Interviewer: A histidine on one strand of the target, malonate decarboxylase acyl carrier protein, meets a tyrosine from each chain of our starting antibody Fv.

The target is: METLNFKYAATKKISNRAHVGVVGSGDLEVLMEPSNDNFATVVIRTRFDGYKEIWKNILDEFFSTNAVAASFEINDFGATPGMVSMRLFQALEVSENE

The starting design is: VH: QVQLQESGPGLVKPSETLSLTCTVSGGWLDSPFSDWGWIRQPPGKGLEWIGSIDHKGNTSYNPSLKSRVTISVDTSKNQFSLKMNSMTAADTAVYYCARIIVSRGKNGKGRRDAYVAYWGQGTLVTVSS VL: QSALTQPPSVSGAPGQRVAISCTGSSATISSKNKVHWYQQLPRTAPKLLIYGGKNRASGVPDRFSGSQSGTSASLVITGLQPEDEADYFCQSVDSNTDTLVFGTGTKVTVL

In silico complex, binder last:
């Protein structure tokens, strides 16, 4: 098991917290909370070691167009990169929904 | 999926101490978005939050129970525990351990919004002479 | 003495709409004190249904919806199904005591 940390500059504000997905085989849980600073901070708790570069690539891509000021916790139990991206976009949608 | 399992005695004599343990599988006790808590339900009645412990070991207790409740964590076993002193018949209930998702703000100050994401299956504790 | 009050029971026929109210105070329900909802099927633990006033937990059908306004919240079930027969609890944080508080509970009966 591994804990990874990432940080991105971000200025776009969001209104709502989000909680999507599940901590279960082949999926992930994403917890997202609005932040008052100008950063996106990401803590990843993953069942598998040695995938930091894959996580970095997914997050770099996501935050290149979705730089929201928020704290993220990701709890991963073997999700594919596609599932990770889907849950991140799902969390973003919930966070922007009034 | 994260699973929580209560363990401990089902029968406690009046005035004795209840001791329950929750074993967490598929999750991490050191998550900053989570408190780990205990909630009880007397048979046929509503739910009562007993208390919680955060990832740093800070505890919060229901004021009505605070004088006789202690919650602790054992990270080496991925477990957290409840001790409740001076049990009476009014304490007969199903006891649930819980993963509580909390909003802490930028500096981790205060609990402004919290909900129970995962519940254990519950264990009935009967207080009887 | 609960900080959140619910009707003891509501009922409806299959396919109908039922609504469950949750009434609090400014300390328990507000724009900052969001209401969460739990379903408790007979002889089981509660499970999260709605969080943050309106968001469905994973796996919860879209016939369940939550809303809140002022010091009150509502859970609405449309297209009522037999498996929806359960107890439903609202919950929030009391901002005066920093405690989790649960509603009095509502039994939904499917006729």
């Amino acid at each position: 098991m591994e804990t990874l940390n990432f940080k991105y500059a971000a200025t776009k504000k969001i209104s709502n917290r989000a909680h999507v997905g599940v901590v279960g085989s082949g999926d992930l849980e994403v917890l997202m909370e609005p932040s008052n600073d100008n950063f996106a901070t990401v803590v990843i708790r993953t069942r598998f070691d040695g995938y930091k570069e894959i996580w970095k690539n997914i997050l770099d891509e996501f935050f290149s167009t979705n730089a929201v000021a928020a704290s993220f916790e990701i709890n991963d139990f073997g999700a594919t990169p596609g599932m990770v991206s889907m849950r991140l976009f799902q969390a973003l949608e919930v966070s922007e929904n009034e | 999926q994260v699973q929580l399992q209560e363990s401990g005695p089902g029968l406690v004599k009046p005035s004795e101490t209840l001791s329950l343990t929750c074993t967490v599988s598929g999750g991490w006790l050191d998550s900053p978005f989570s408190d780990w808590g205990w909630i009880r339900q007397p048979p046929g009645k509503g739910l009562e939050w007993i208390g919680s412990i955060d990832h740093k070991g800070n505890t919060s207790y229901n004021p009505s129970l605070k004088s006789r409740v202690t919650i602790s964590v054992d990270t080496s076993k991925n477990q957290f525990s409840l001790k409740m002193n001076s049990m009476t018949a009014a304490d007969t209930a199903v006891y649930y351990c819980a993963r509580i998702i909390v909003s802490r703000g930028k500096n981790g100050k205060g609990r402004r919004d919290a909900y129970v994401a995962y519940w254990g299956q519950g264990t009935l504790v009967t207080v009887s002479s | 003495q609960s900080a959140l009050t619910q009707p003891p029971s509501v009922s409806g026929a299959p396919g109908q709409r039922v609504a469950i109210s949750c009434t609090g105070s400014s300390a328990t329900i507000s724009s900052k004190n969001k209401v969460h909802w739990y379903q408790q099927l007979p002889r089981t633990a509660p499970k999260l249904l709605i969080y943050g006033g309106k968001n469905r937990a994973s796996g919860v059908p879209d016939r369940f919806s939550g809303s809140q306004s002022g010091t009150s919240a509502s859970l609405v079930i449309t297209g009522l199904q037999p498996e929806d027969e359960a107890d439903y609890f609202c919950q929030s944080v009391d901002s005066n005591t920093d405690t989790l508080v649960f509603g009095t509970g509502t039994k939904v009966t499917v006729l």

How should we read the substitutions?

Designer: The structures and binding effects are computed, not measured, and may be mistaken. Binder residues carry VH or VL, numbered sequentially along each chain, and all others are the target's. That histidine is H19.

Interviewer: The first step is VL Y51F. Does binding go down?

Designer: Yes, predicted binding drops sharply. This framework tyrosine lies against target A18 and H19 and hydrogen-bonds to the H19 backbone. Phenylalanine keeps the ring but lacks the hydroxyl, and the variant has no reliable docked structure. That suggests the hydroxyl helps position the starting design, which remains the running best.

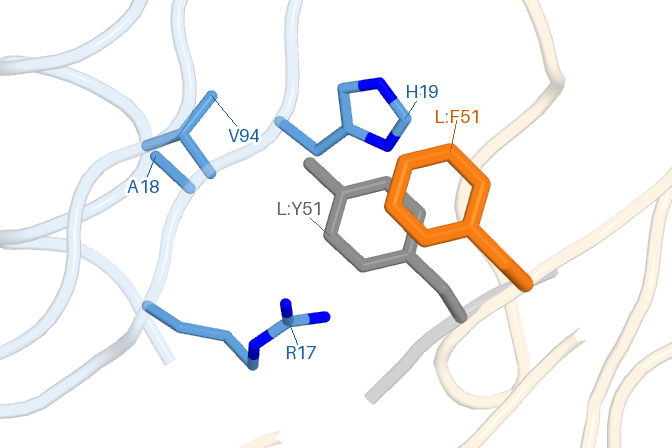
VL Y51F near target A18 and H19, with the old side chain gray, the new one orange and target residues blue. Only one of the repeated predictions is pictured each time, with dashes for its possible hydrogen bonds; some don't hold up in repeat predictions, and the text doesn't count them.

Interviewer: Is the VH R104L variant predicted to bind more strongly?

Designer: Yes, it appears to. The CDR-H3 arginine has no lasting contact with the target, whereas leucine rests against target E33 and hydrogen-bonds to it through its own backbone. Leucine may let the loop settle closer. It joins the running best.

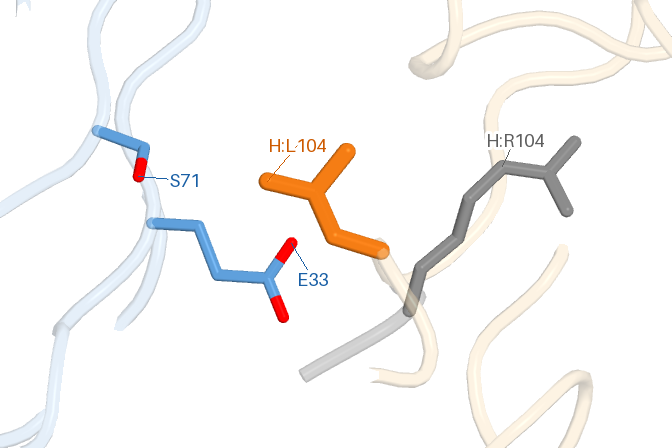
VH R104L with target E33 and S71.

Interviewer: What's the likely effect of VL Y51H?

Designer: Likely a loss in binding, so tyrosine stays. Histidine only grazes target H19, and the bond to that backbone is gone. Although polar, its shorter side chain probably cannot reach as far as the tyrosine hydroxyl.

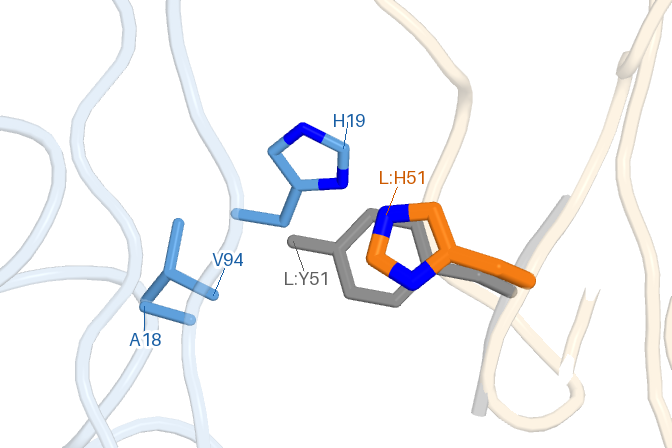
VL Y51H with target A18, H19 and V94.

Interviewer: With VH F33D, VH I101F and VL Y51Q together, does it bind more tightly than the running best?

Designer: No, predicted binding is far weaker, and the set is dropped. Beforehand, VH F33 in CDR-H1 covers target L31 and S71 through E73, VH I101 in CDR-H3 touches H19 and L31, and VL Y51 holds H19. The variant cannot be placed reliably. Disrupting the hydrophobic cover over L31 is a plausible cause, but no single substitution can be blamed.

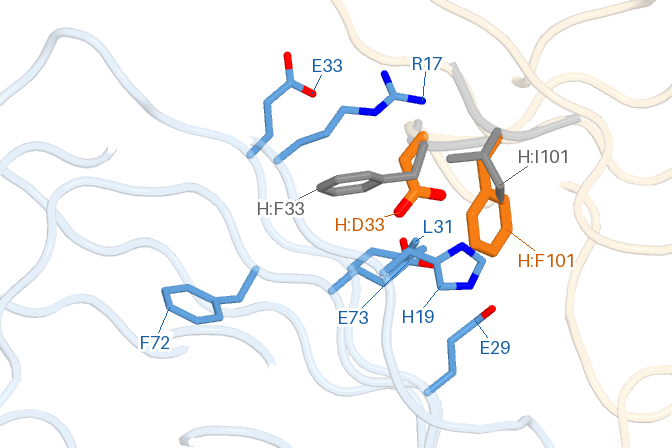
VH F33D and VH I101F, laid onto the earlier design's pose, with target H19, L31 and E73.

Interviewer: Is the effect of VH D113L on affinity positive, negative or null?

Designer: Strongly negative in the prediction, so the running best stands. The CDR-H3 aspartate makes a salt bridge and a backbone hydrogen bond with target R17. Leucine still touches R17 but makes neither, which may account for the loss in this design.

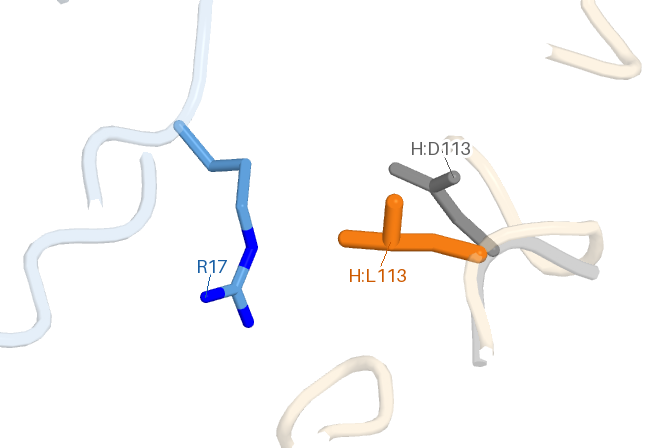
VH D113L beside target R17.

Interviewer: After VH W28M, does binding go down?

Designer: No, it is predicted to stay about level, and tryptophan is retained. In CDR-H1, its broad ring contacts target M1, R45, N75 and F77. Methionine keeps only N75, while VH R99 gains a salt bridge to target E73. Either that compensates, or the ring contributes less than its spread suggests.

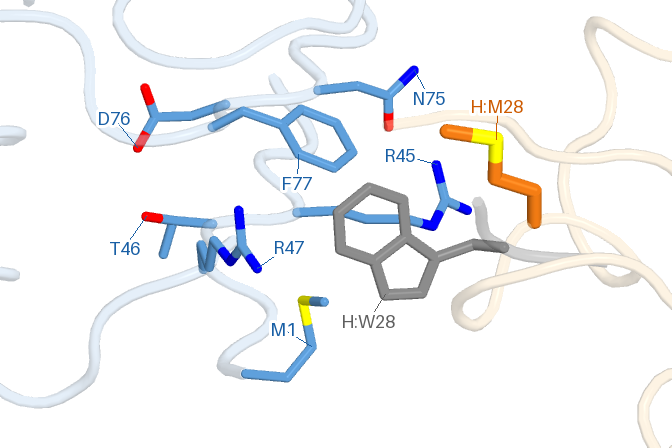
VH W28M with target M1, R45, N75 and F77.

Interviewer: Is a variant with VH G26Y, VH P32K and VL Y51H predicted to bind more strongly?

Designer: Yes, it appears stronger, and all three enter the running best. In CDR-H1, glycine hardly reaches target F77, but VH Y26 lies against M1, V23, R45, N75 and F77 and hydrogen-bonds to the backbones of R45 and D76. The neighbouring VH G27 backbone gains a bond to R45. VH K32 bonds to target S71, where proline only skimmed R45 and E73.

Meanwhile, VL H51 touches H19 without the backbone bond, and VH Y115 stops leaning on R17. Since VL Y51H alone was unfavorable, the gain probably comes from CDR-H1.

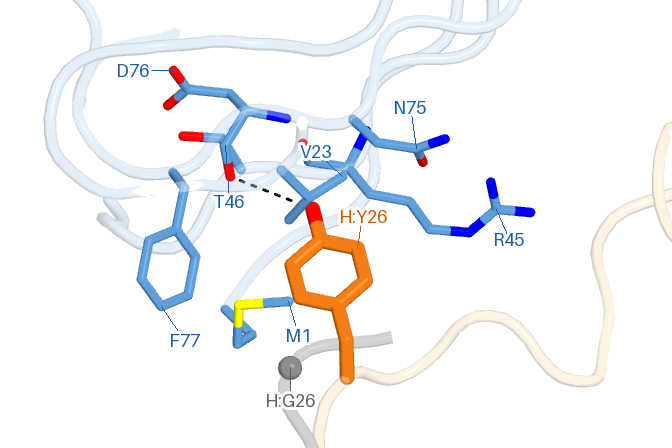
VH G26Y with target M1, V23, R45, N75, D76 and F77.

Interviewer: What's the likely effect of VH Y26N, VH D30E and VL H51N?

Designer: Likely a large loss in binding, and none is kept. VH N26 retains only the target F77 contact. VH E30, also in CDR-H1, loses the salt bridge to R45 despite keeping its charge, and VL N51 lets go of H19. Hydrogen bonds from VH G27 and VH Y118 disappear too. New contacts from VH Q1 and VH W28 apparently cannot make up for these combined losses.

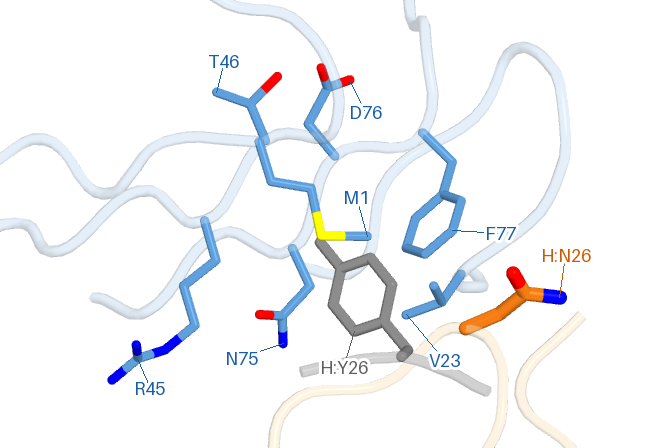
VH Y26N with target R45, D76 and F77.

Interviewer: Do VH Y26G, VH D113R and VL S30G give tighter binding than the running best?

Designer: No, computed binding is much weaker, so they are discarded. VH G26 gives up the tyrosine's network and just brushes target M1. VH R113 loses hold of target R17, plausibly through charge repulsion. VL position 30, in CDR-L1, has no stable contact either way. This step cannot separate their shares.

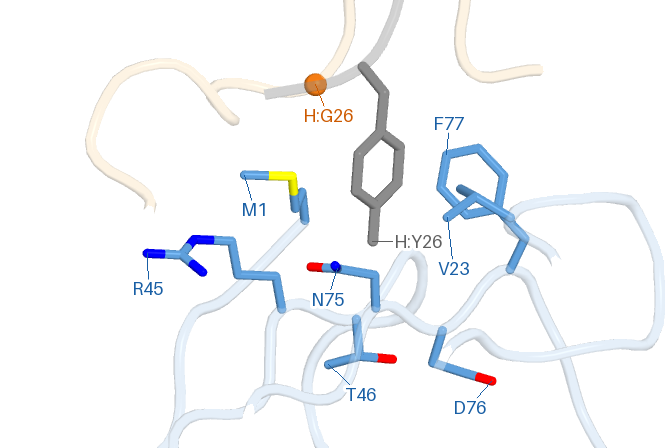
VH Y26G with target M1, R45 and F77.

Interviewer: Is the effect of VL N55Q positive, negative or null?

Designer: Essentially null for predicted affinity, so asparagine stays. It scarcely reaches target V94 from CDR-L2, while the longer glutamine meets V94 and hydrogen-bonds to the R17 backbone. The contacts don't explain why this brings no gain.

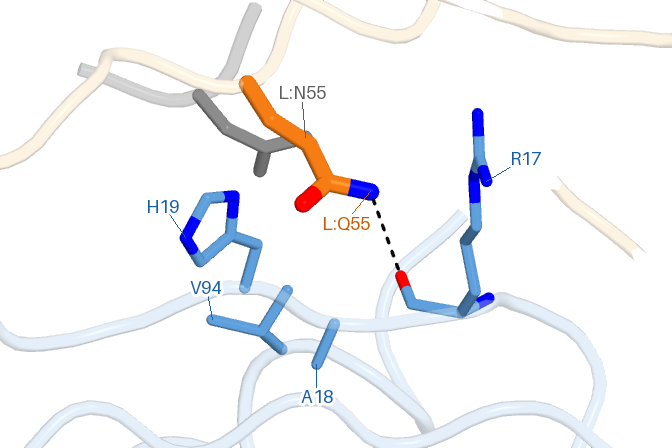
VL N55Q with target R17 and V94.

Interviewer: After VH R99A, VH A117Y and VL S58Y, does binding go down?

Designer: Yes, steeply in the prediction, and the running best is unchanged. Alanine cannot make the salt bridge from VH R99 in CDR-H3 to target E29. The tyrosines replace small residues, VH A117 near target H19 and VL S58 against G21, and might crowd the interface. With no trustworthy model of this complex, both explanations are tentative.

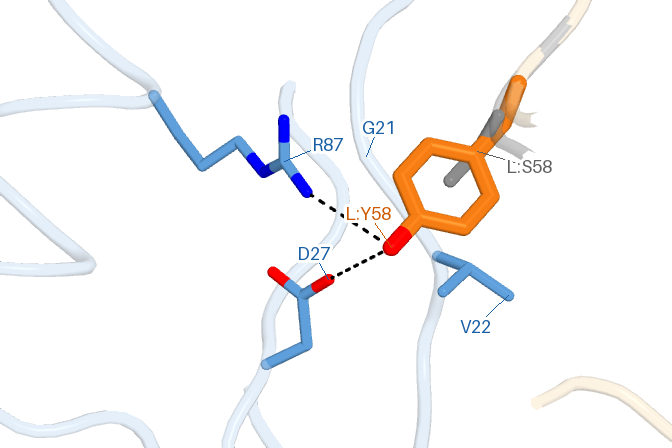
VL S58Y with target G21, V22, D27 and R87.

Interviewer: Is the variant with VH R99K, VH I101F and VH Y118W predicted to bind more strongly?

Designer: No, it appears far weaker and is set aside. These CDR-H3 positions supply, respectively, the bridge to target E29, packing against H19 and L31, and a hydrogen bond to the V23 backbone. Each substitution keeps its broad chemical class, yet no dependable arrangement emerges, so exact shape probably matters somewhere among them.

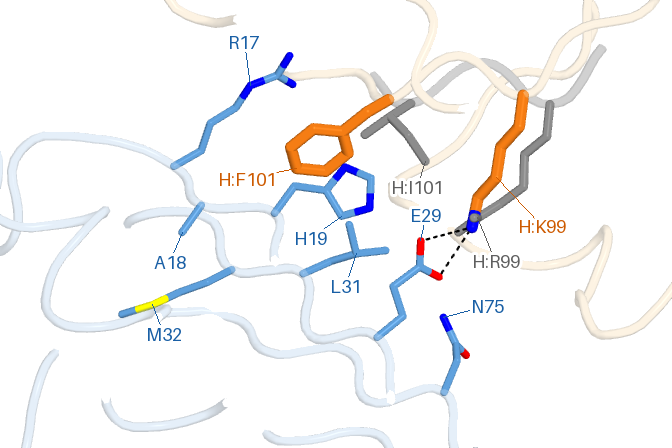
VH I101F and VH R99K with target H19, E29 and L31.

Interviewer: What's the likely effect of VH D113L on the present running best?

Designer: Likely a gain in binding, and it is carried forward. Leucine again touches target R17 while giving up the salt bridge and backbone bond, and VH S103 also loses a bond to R17. The contacts don't explain the reversal. The design has since acquired VH Y26, VH K32 and VL H51, so the effect seems to depend on that background.

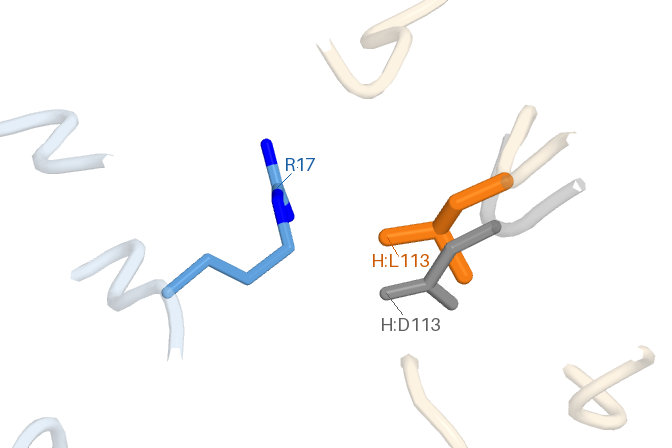
VH D113L beside target R17.

Interviewer: With VH Y26G, VH L104R and VH N107G, is binding tighter than in the running best?

Designer: No, it is predicted to be far weaker, and none is adopted. The VH Y26 network vanishes, as does the hold of VH L104 on target E33. VH position 107 in CDR-H3 has no persistent contact before or after. VH W28 picks up target R45 and N75, and VH Y115 picks up R17, apparently without compensating.

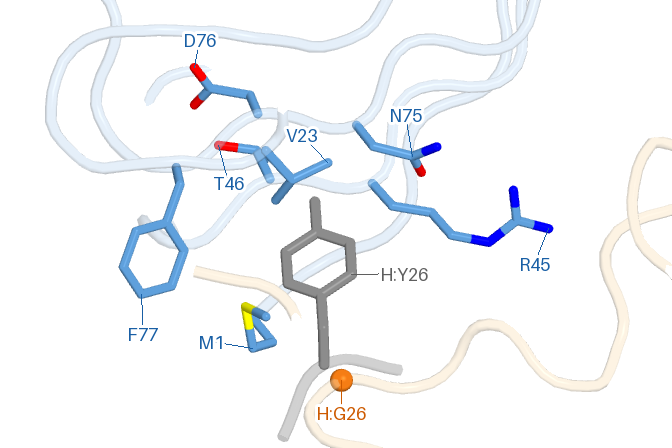
VH Y26G with target M1, R45 and N75.

Interviewer: Is the effect of VH Y118F on affinity positive, negative or null?

Designer: Negative, as modelled, so tyrosine stays. Without the hydroxyl, the bond to the target V23 backbone is lost and the ring finds no stable contact. VH I101 also slips off H19, suggesting that this bond helps seat CDR-H3.

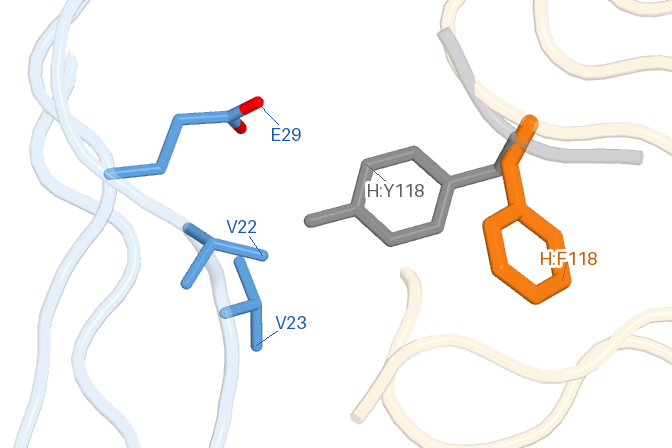
VH Y118F with target V22, V23 and E29.

Interviewer: After VH Y26G alone, does binding go down?

Designer: Yes, predicted binding falls a long way, and tyrosine is kept. Glycine merely skims target M1, V23 and F77, with no bonds to the R45 and D76 backbones. VH V2 loses F77 and VH G27 loses its bond to R45, though VH W28 gains contact there. This isolates the tyrosine as a major contributor, probably by combining a broad ring with hydrogen bonding.

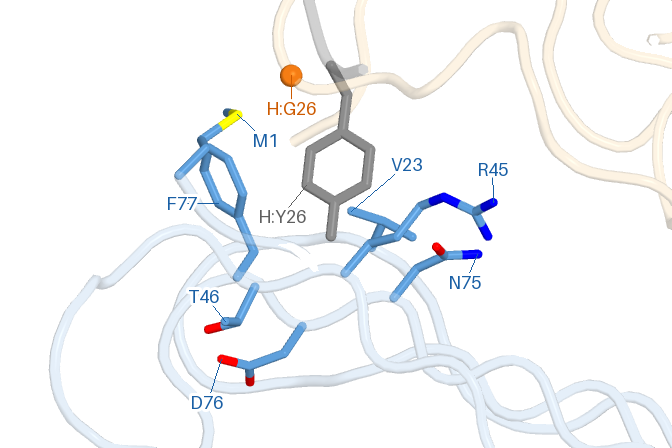
VH Y26G with target M1, V23, R45, D76 and F77.

Interviewer: Which design is best overall?

Designer: The one with VH G26Y, VH P32K, VH R104L, VH D113L and VL Y51H, predicted to bind far better than the start, with a confidently modelled interface.

Its sequence is: VH: QVQLQESGPGLVKPSETLSLTCTVSYGWLDSKFSDWGWIRQPPGKGLEWIGSIDHKGNTSYNPSLKSRVTISVDTSKNQFSLKMNSMTAADTAVYYCARIIVSLGKNGKGRRLAYVAYWGQGTLVTVSS VL: QSALTQPPSVSGAPGQRVAISCTGSSATISSKNKVHWYQQLPRTAPKLLIHGGKNRASGVPDRFSGSQSGTSASLVITGLQPEDEADYFCQSVDSNTDTLVFGTGTKVTVL

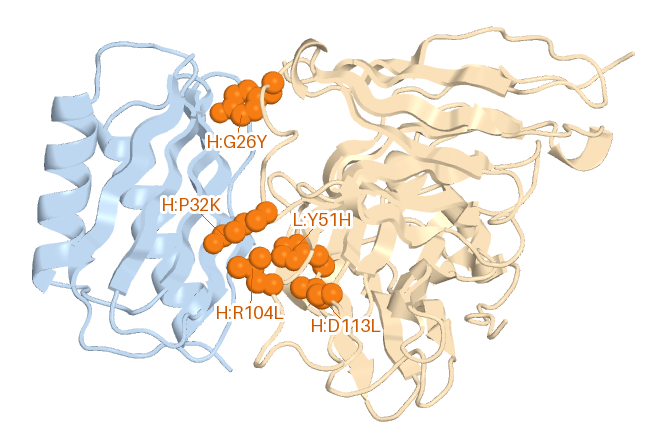
The final complex, with the target pale blue, the binder pale orange and side chains that differ from the start as orange spheres.

Interviewer: What does this target want from a binder?

Designer: The predictions favor tyrosines that reach its backbone: VH Y26 at target R45 and D76, and VH Y118 at V23. They also favor leucine over arginine at VH 104, beside target E33. At VL 51, histidine is carried along, but tyrosine fares better in the direct comparison.

With less certainty, because these changed only in groups, they favor hydrophobic VH F33 and VH I101 over target L31, acidic VH D30 opposite R45, basic VH R99 opposite E29, and VH K32 bonding to S71.

They argue against shrinking VH Y26, removing the tyrosine hydroxyl at VH 118 or VL 51, or reshaping several contacting CDR-H3 residues at once. At VH 113, facing target R17, the predicted preference for leucine or aspartate depends on the rest of the binder.